# Tuning a nanobody against a DinB-like protein

The starting design is a nanobody that lies across the helices of a DinB-like domain-containing protein from an Acidobacteriota bacterium, mainly through its CDR1 and CDR3 loops. All structures and binding verdicts here come from computation, not measurement.

Target sequence: MRTTELLLDELNRVFGGNAWHGPALRNLLDGVSEKQSVARPLPNAHSILELVVHVGTWMDVVARRLAGNVVDSTTVPDWSDVTKRSWRGVIEELERAQSRLCDAVARMSTDDLQSPVPGKQLTKHEEILGVLNHTVYHSGQISLLKKS

Starting nanobody: QVQLVESGGGSVQAGGSLRLSCAASGNTRIIYAMGWFRQAPGKEREGVAALNRDGGSTYYADSVKGRFTVSLDNAKNTVYLQMNSLKPEDTALYYCAAGHGYIIGGKFYEELINYWGQGTQVTVSA

A model of the two together, with the target as the first chain:
Amino acid sequence: MRTTELLLDELNRVFGGNAWHGPALRNLLDGVSEKQSVARPLPNAHSILELVVHVGTWMDVVARRLAGNVVDSTTVPDWSDVTKRSWRGVIEELERAQSRLCDAVARMSTDDLQSPVPGKQLTKHEEILGVLNHTVYHSGQISLLKKS
Amino acid sequence: QVQLVESGGGSVQAGGSLRLSCAASGNTRIIYAMGWFRQAPGKEREGVAALNRDGGSTYYADSVKGRFTVSLDNAKNTVYLQMNSLKPEDTALYYCAAGHGYIIGGKFYEELINYWGQGTQVTVSA
Repeated sequence: MRTTELLLDELNRVFGGNAWHGPALRNLLDGVSEKQSVARPLPNAHSILELVVHVGTWMDVVARRLAGNVVDSTTVPDWSDVTKRSWRGVIEELERAQSRLCDAVARMSTDDLQSPVPGKQLTKHEEILGVLNHTVYHSGQISLLKKS
Repeated sequence: QVQLVESGGGSVQAGGSLRLSCAASGNTRIIYAMGWFRQAPGKEREGVAALNRDGGSTYYADSVKGRFTVSLDNAKNTVYLQMNSLKPEDTALYYCAAGHGYIIGGKFYEELINYWGQGTQVTVSA
């Protein structure tokens, strides 16, 4: 199995199911209501809605970088204002961001993985592992908030 | 490279049934969702039914719920659409579709699709 195929499989596992670590992001988001998504049970922490937008934003940034675009982190709206966003709309945007990320990884050759991300010193392989870990990191936060 | 080949289309009277098949070949390990779209004359193509290859989520358009069943035989890399209680408004060109990522949102958008079949015609007469 090619390394790019293994990375694609891990992206799909952490997002959609059968993840090694526990519930995938999709499983955690299942059953979250609009009201629950905007709640702040921990006042100094982000809401579930904010976390989903944030995760989707960085999936999209990584997909664009893998496709050859320079995307400077300082230009990324890291924590967007969600006051006018709907839960259903954000879920659809997350799904599309994941699809673009998966497509970018699926198109790569194994040699492409060792190439640097445009405008950065990190390799594409490191960038993909980064967004994988980022997704799992925030999935853990969502899991706790969902229980509140 | 992935190829999708549909079969099973045809003509049937209203109330009848048809079963569509779509066999995937090539590098199928990069396919995580499969399903069906349709395009009726004069209308935009719409998602009909889909499922994740892991057996998790399924999606059905409201217009087909309770009448159509999507299923997957992973050993054969083949997705099926069982269409029961067919109506004239089900007349369309039916496309097999596949994507590199799992679906989650309960809808099957064209933006999620990386591979398309050539389509198979279903005609339902009154």

CDR1 sits on target Met1, Glu5, Leu8, Asp9 and Asn12, while CDR2 reaches target Arg26. CDR3 runs past target Asn12 and Phe15 and along the helix spanning Glu92 to Ala106. Numbering is sequential along each chain, not by an antibody scheme. Each mutant is built on and compared with the best nanobody so far, the template.

## Polar contacts across the loops

What happens with Y32K + S57R + N114D? Nanobody Tyr32 rests on target Leu8, Asp9 and Asn12 and hydrogen-bonds to Asp9. Nanobody Ser57 and Asn114 hydrogen-bond to target Arg26 and Asp103, respectively.

Result: The mutant badly underperforms in silico, with no reliable docking. S57R and N114D each put like charges together, a plausible cause.

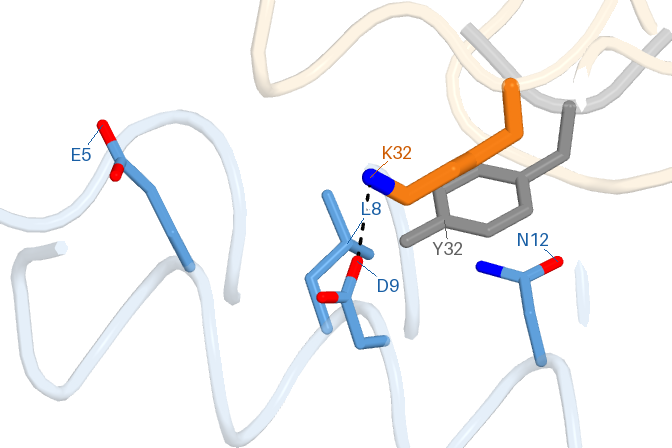
Y32K near target Leu8, Asp9 and Asn12, with the old side chain gray, the new one orange and target residues blue. Here and below, any dashes link polar atoms that lie close in one sampled model; the discussion ignores those that don't recur across predictions.

How does G101L + Y102P + E111P fare? Nanobody Gly101 grazes target Asn12 and Cys102. Its neighbor Tyr102 contacts target Gly16 and Asn12, with a backbone hydrogen bond to the latter, and nanobody Glu111 meets target Arg96.

Result: The modelled interaction gets far weaker, and its geometry is uncertain. Prolines lack a backbone NH and may distort CDR3.

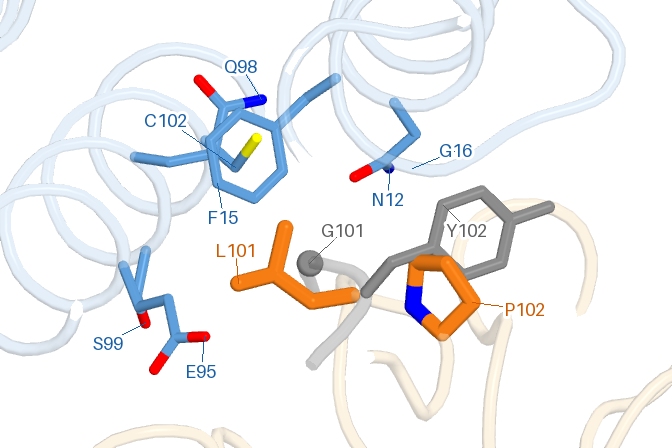
G101L and Y102P near target Asn12, Gly16 and Cys102.

## The CDR3 tip and the CDR1 edge

What does I104F do? Nanobody Ile104 nestles against target Phe15, Arg26 and Glu95, its backbone hydrogen-bonded to Glu95.

Result: Predicted binding is about the same, so the template stays. The ring keeps those contacts and adds target Ile91, suggesting room for either hydrophobic side chain.

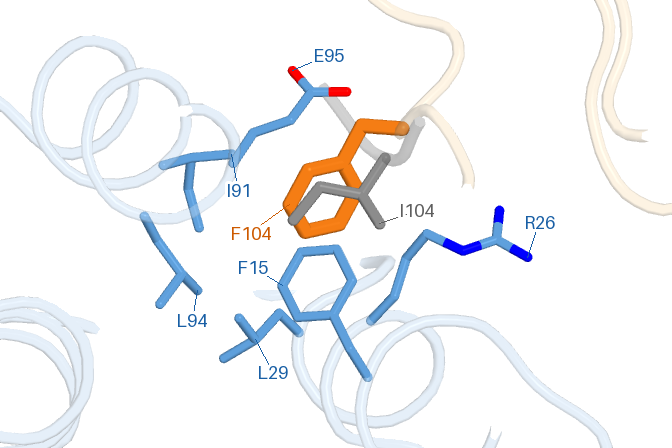
I104F among target Phe15, Arg26, Ile91 and Glu95.

What about I30M + I103P + Y109V? Nanobody Ile30 leans on target Leu8, Ile103 skims target Arg26 and Glu95, and Tyr109 hydrogen-bonds to target Glu92.

Result: This is predicted to weaken binding greatly, leaving no dependable arrangement. Proline may bend the loop, and valine cannot make the side-chain hydrogen bond.

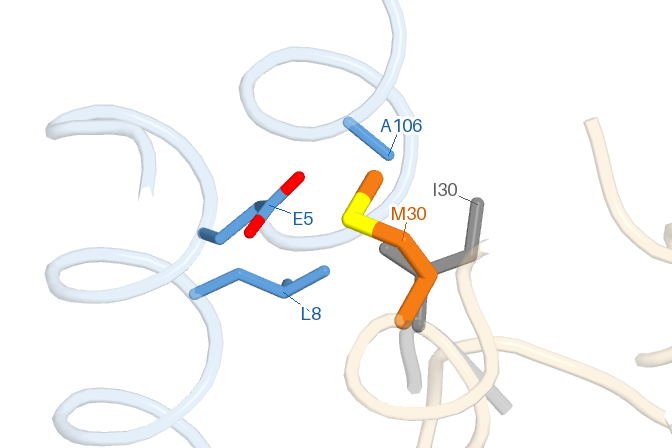
I30M near target Glu5, Leu8 and Ala106.

And I30L + I104F + Y109R? These replace the nanobody side chains lying on target Leu8, Phe15 and Glu92, respectively.

Result: The mutant outperforms in silico and becomes the template. Nanobody Phe104 leaves target Phe15 and gains Leu94 and Gln98, Leu30 and Arg109 touch only lightly, and Arg29 gains a salt bridge to target Glu5. Since I104F alone was neutral, the gain probably needs at least one of the other mutations.

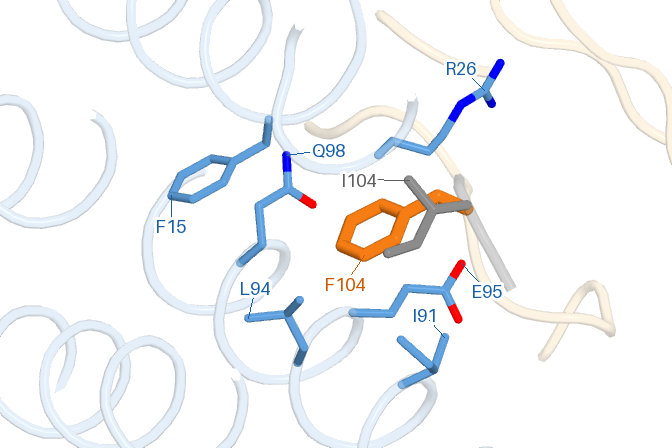
I104F near target Arg26, Leu94, Glu95 and Gln98.

What follows from G105R? The backbone of nanobody Gly105 hydrogen-bonds to target Glu95.

Result: The modelled interaction gets weaker. The arginine forms a salt bridge with target Asp30 and contacts Leu29 and Ile91, but the Glu95 bond disappears and nanobody Phe104 shifts off target Leu94. Glycine may let the tip adopt a better shape.

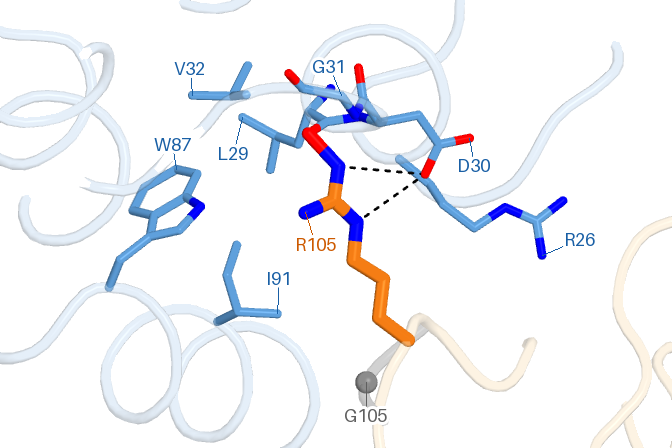
G105R near target Leu29, Asp30 and Ile91.

## Around target Leu8 and Asn12

How does Y32I + Y102W + I103M compare? Both nanobody tyrosines lie against target Asn12, and the backbone of nanobody Ile103 hydrogen-bonds to target Arg26.

Result: Predicted binding falls sharply, with no convincing placement. Reshaping both tyrosines may spoil the fit around target Asn12.

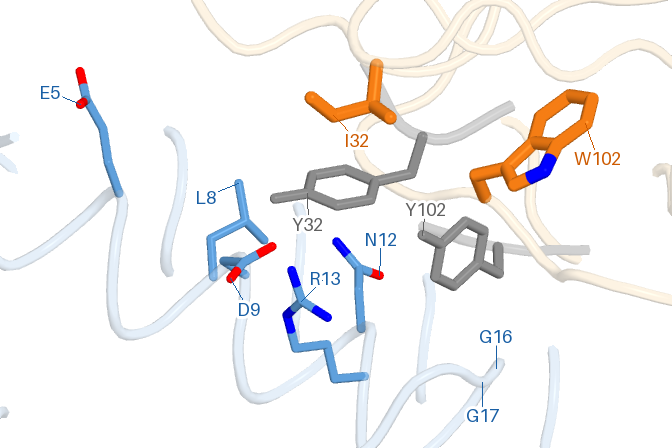
Y102W and Y32I around target Asp9, Asn12 and Gly16.

What does L30E change? Nanobody Leu30 brushes target Glu5, Leu8 and Ala106.

Result: It underperforms in silico. The glutamate contacts target Leu8 and pairs with Arg2, but also sits near Glu5. Repulsion and a partly greasy setting probably outweigh the salt bridge.

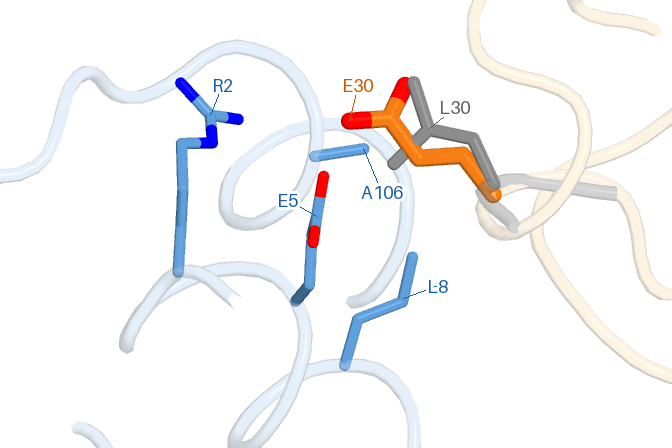
L30E among target Arg2, Glu5 and Leu8.

What comes of L30F + F104M + L112I? Nanobody Leu30 is close to target Leu8, Phe104 lies on target Arg26, Leu94, Glu95 and Gln98, and Leu112 meets target Glu95.

Result: The modelled interaction becomes much weaker, without a trustworthy pose. All the swaps stay hydrophobic, so shape may matter, though no culprit is isolated.

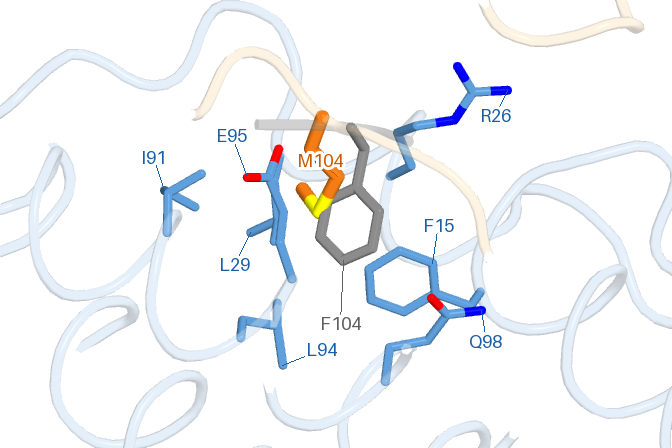
F104M near target Arg26, Leu94 and Glu95.

What about H100R + Y102T + F104Q? Nanobody His100 hydrogen-bonds to target Asp103 and rests on Cys102 and Ala106. It and nanobody Tyr102 make backbone bonds to target Asn12, while Phe104 covers target Leu94.

Result: The mutant does far worse in silico and docks unreliably. Losing these rings probably strips away much of CDR3's packing.

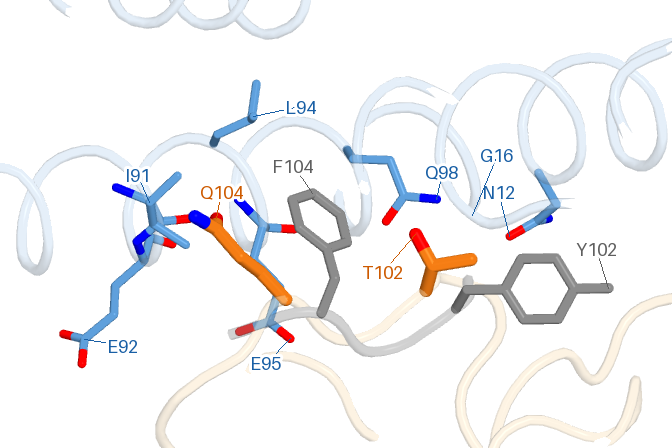
F104Q and Y102T overlaid on the template's pose, near target Asn12, Leu94 and Glu95.

## The middle of CDR3

What does I103L do? Nanobody Ile103 engages target Arg26 through a backbone hydrogen bond.

Result: The mutation is predicted to strengthen binding and joins the template. The leucine only grazes target Arg26 and Glu95. Nanobody Leu112 gains target Arg96, but the Arg29 salt bridge and Gly105 hydrogen bond vanish, so contacts do not explain the improvement.

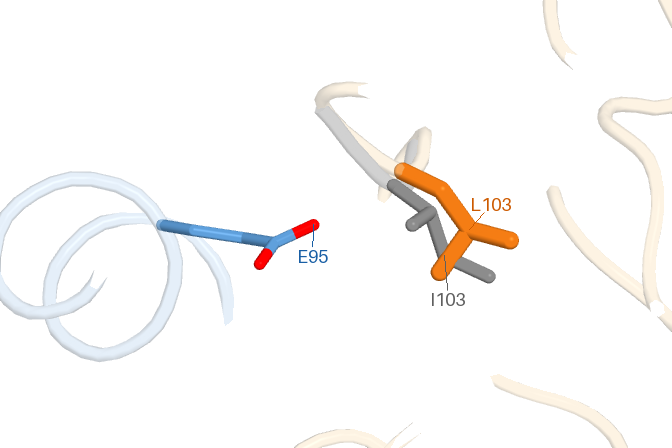
I103L beside target Glu95.

How does N27M + G101Y + Y102F fare? Nanobody Asn27 hydrogen-bonds to target Glu5, Gly101 skims target Asn12, Gln98 and Cys102, and Tyr102 lies on target Asn12 and Gly16.

Result: Modelled binding weakens drastically, and placement is uncertain. Methionine gives up the polar bond, and a ring may crowd position 101.

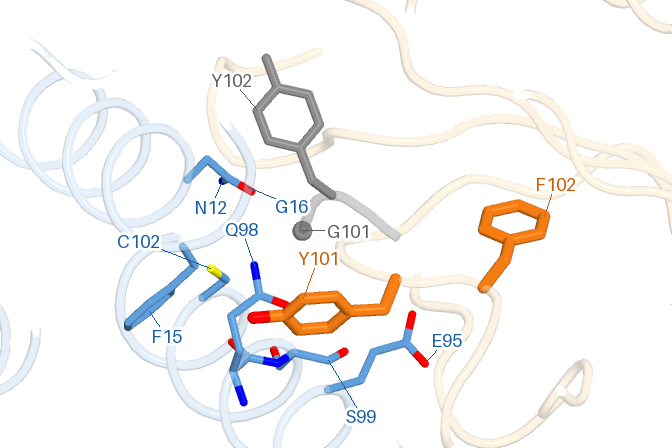
G101Y and Y102F overlaid on the template's pose, near target Asn12, Gln98 and Cys102.

And L30Y + Y32F + F104Y? Nanobody Leu30 touches target Ala106, Tyr32 hydrogen-bonds to target Asp9, and Phe104 contacts target Phe15, Arg26, Leu94 and Glu95.

Result: It underperforms heavily in silico, yielding no credible complex. Losing the hydroxyl that faces target Asp9 could hurt, as could adding hydroxyls beside hydrophobic residues.

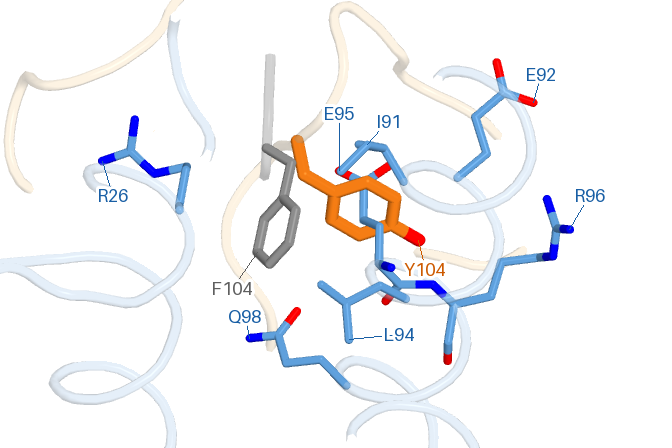
F104Y overlaid on the template's pose, near target Arg26, Leu94 and Glu95.

## Along the helix bearing target Asp103

What happens with G101R + Y102F + N114H? Nanobody Gly101 and Tyr102 adjoin target Asn12, and Asn114 hydrogen-bonds to target Asp103.

Result: Predicted binding is much weaker, with no settled pose. Arginine may be too large here, though Y102F also recurs from an earlier unsuccessful mutant.

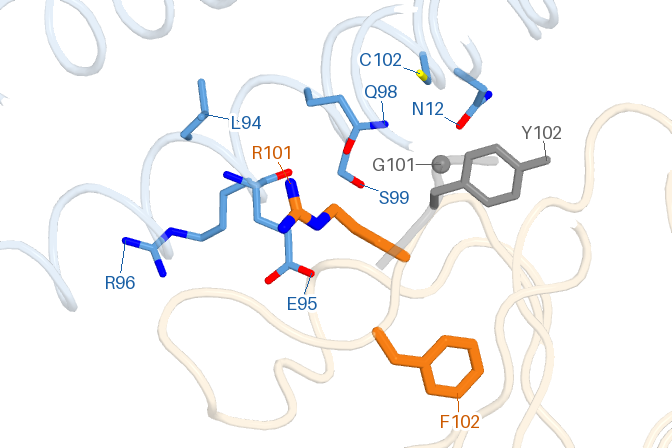
Y102F and G101R overlaid on the template's pose, near target Asn12, Gln98 and Cys102.

What about G99K + G101T + N114Y? Nanobody Gly99 has no lasting target contact, Gly101 just reaches target Gln98 and Cys102, and Asn114 bonds to target Asp103.

Result: The modelled interaction gets stronger, making this the template. Nanobody Thr101 settles on target Gln98, Ser99 and Cys102, and Tyr114 on target Asp103 and Arg107. Nanobody Lys99 makes no steady contact, while Phe104 trades target Glu95 for Gly16. Fuller coverage of the helix probably helps, but the credit cannot be divided.

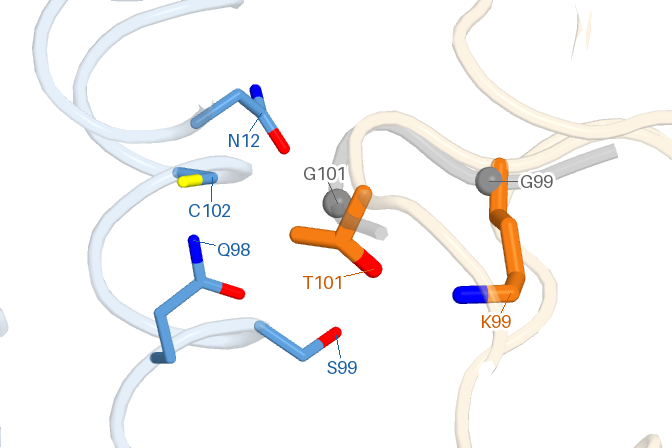
G101T and G99K, with target Gln98, Ser99 and Cys102.

How does N27D + Y32F + T101F compare? Nanobody Asn27 and Tyr32 hydrogen-bond to target Glu5 and Asp9, respectively, and Thr101 sits on target Gln98, Ser99 and Cys102.

Result: The mutant falls far behind in silico. Nanobody Asp27 pairs with target Arg2 and Phe101 reaches target Glu95, but both hydrogen bonds are gone. Extra contact apparently fails to compensate.

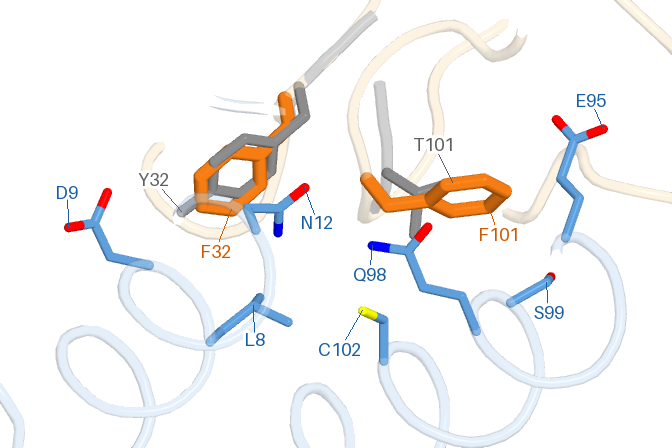
T101F and Y32F near target Asp9, Asn12, Gln98 and Cys102.

And Y32K + T101F + L112M? Nanobody Tyr32 contacts target Leu8, Asp9 and Asn12, Thr101 lies against target Ser99 and its neighbors, and Leu112 rests on target Arg96.

Result: These are predicted to weaken binding severely. Nanobody Lys32 forms a salt bridge with target Asp9 but abandons Leu8, Phe101 keeps threonine's partners, and Met112 adds target Glu95. As in the previous mutant, losing Tyr32 and enlarging position 101 are both suspects.

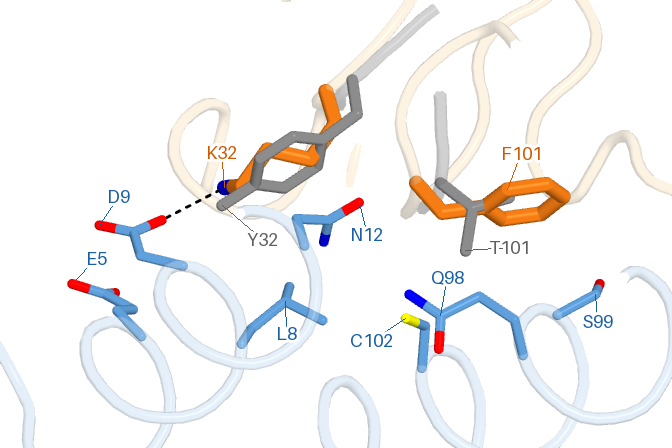
Y32K and T101F near target Leu8, Asp9, Gln98 and Cys102.

What does Y114L do? Nanobody Tyr114 lies across target Asp103 and Arg107.

Result: The modelled interaction gets far weaker. Leucine scarcely reaches either residue, and nanobody His100 loses its hydrogen bond to target Asp103. The broad ring likely covers this charged patch and supports the neighboring bond.

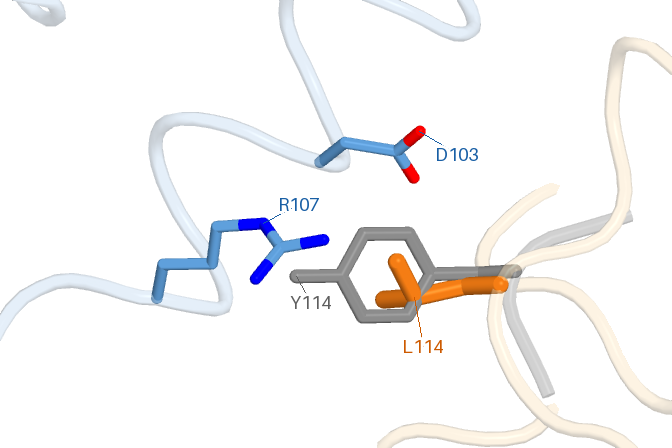
Y114L beside target Asp103 and Arg107.

## The whole interface

The best design carries I30L + G99K + G101T + I103L + I104F + Y109R + N114Y. It far outperforms the start in silico, with a confidently predicted interface.

Final nanobody: QVQLVESGGGSVQAGGSLRLSCAASGNTRLIYAMGWFRQAPGKEREGVAALNRDGGSTYYADSVKGRFTVSLDNAKNTVYLQMNSLKPEDTALYYCAAKHTYLFGGKFREELIYYWGQGTQVTVSA

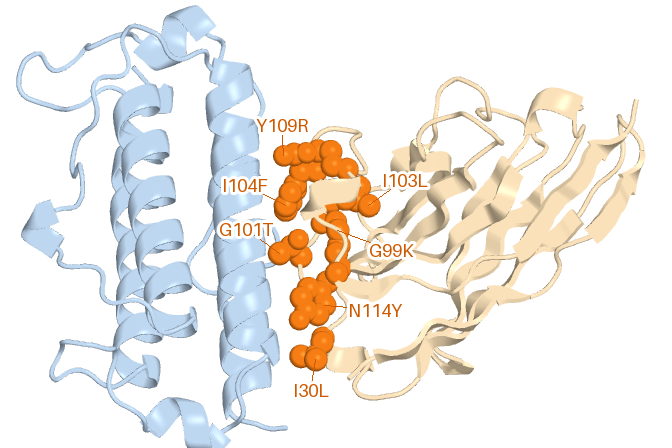
The final complex, with the target pale blue, the nanobody pale orange and side chains that differ from the start as orange spheres.

What does this target want? In CDR1, the predictions favor nanobody Asn27 bonding to target Glu5, a hydrophobic Leu30 on target Leu8 and Ala106, and Tyr32 combining ring packing with a bond to target Asp9.

In CDR3, they favor His100 and a compact Thr101 against the helix around target Cys102, Tyr102 on target Asn12, leucine at 103, a hydrophobic residue at 104 by target Phe15, and glycine at 105. Nanobody Arg109 and Glu111 end up in salt bridges with target Glu95 and Arg96, respectively, with Leu112 also on Arg96. Tyr114 spans target Asp103 and Arg107.

Single mutations argue against nanobody Glu30, Arg105 and Leu114. Combined mutants caution, less directly, against CDR3 prolines, bulk at 101, and replacing Tyr32 or Tyr102. Throughout, a new salt bridge is no guarantee of stronger predicted binding.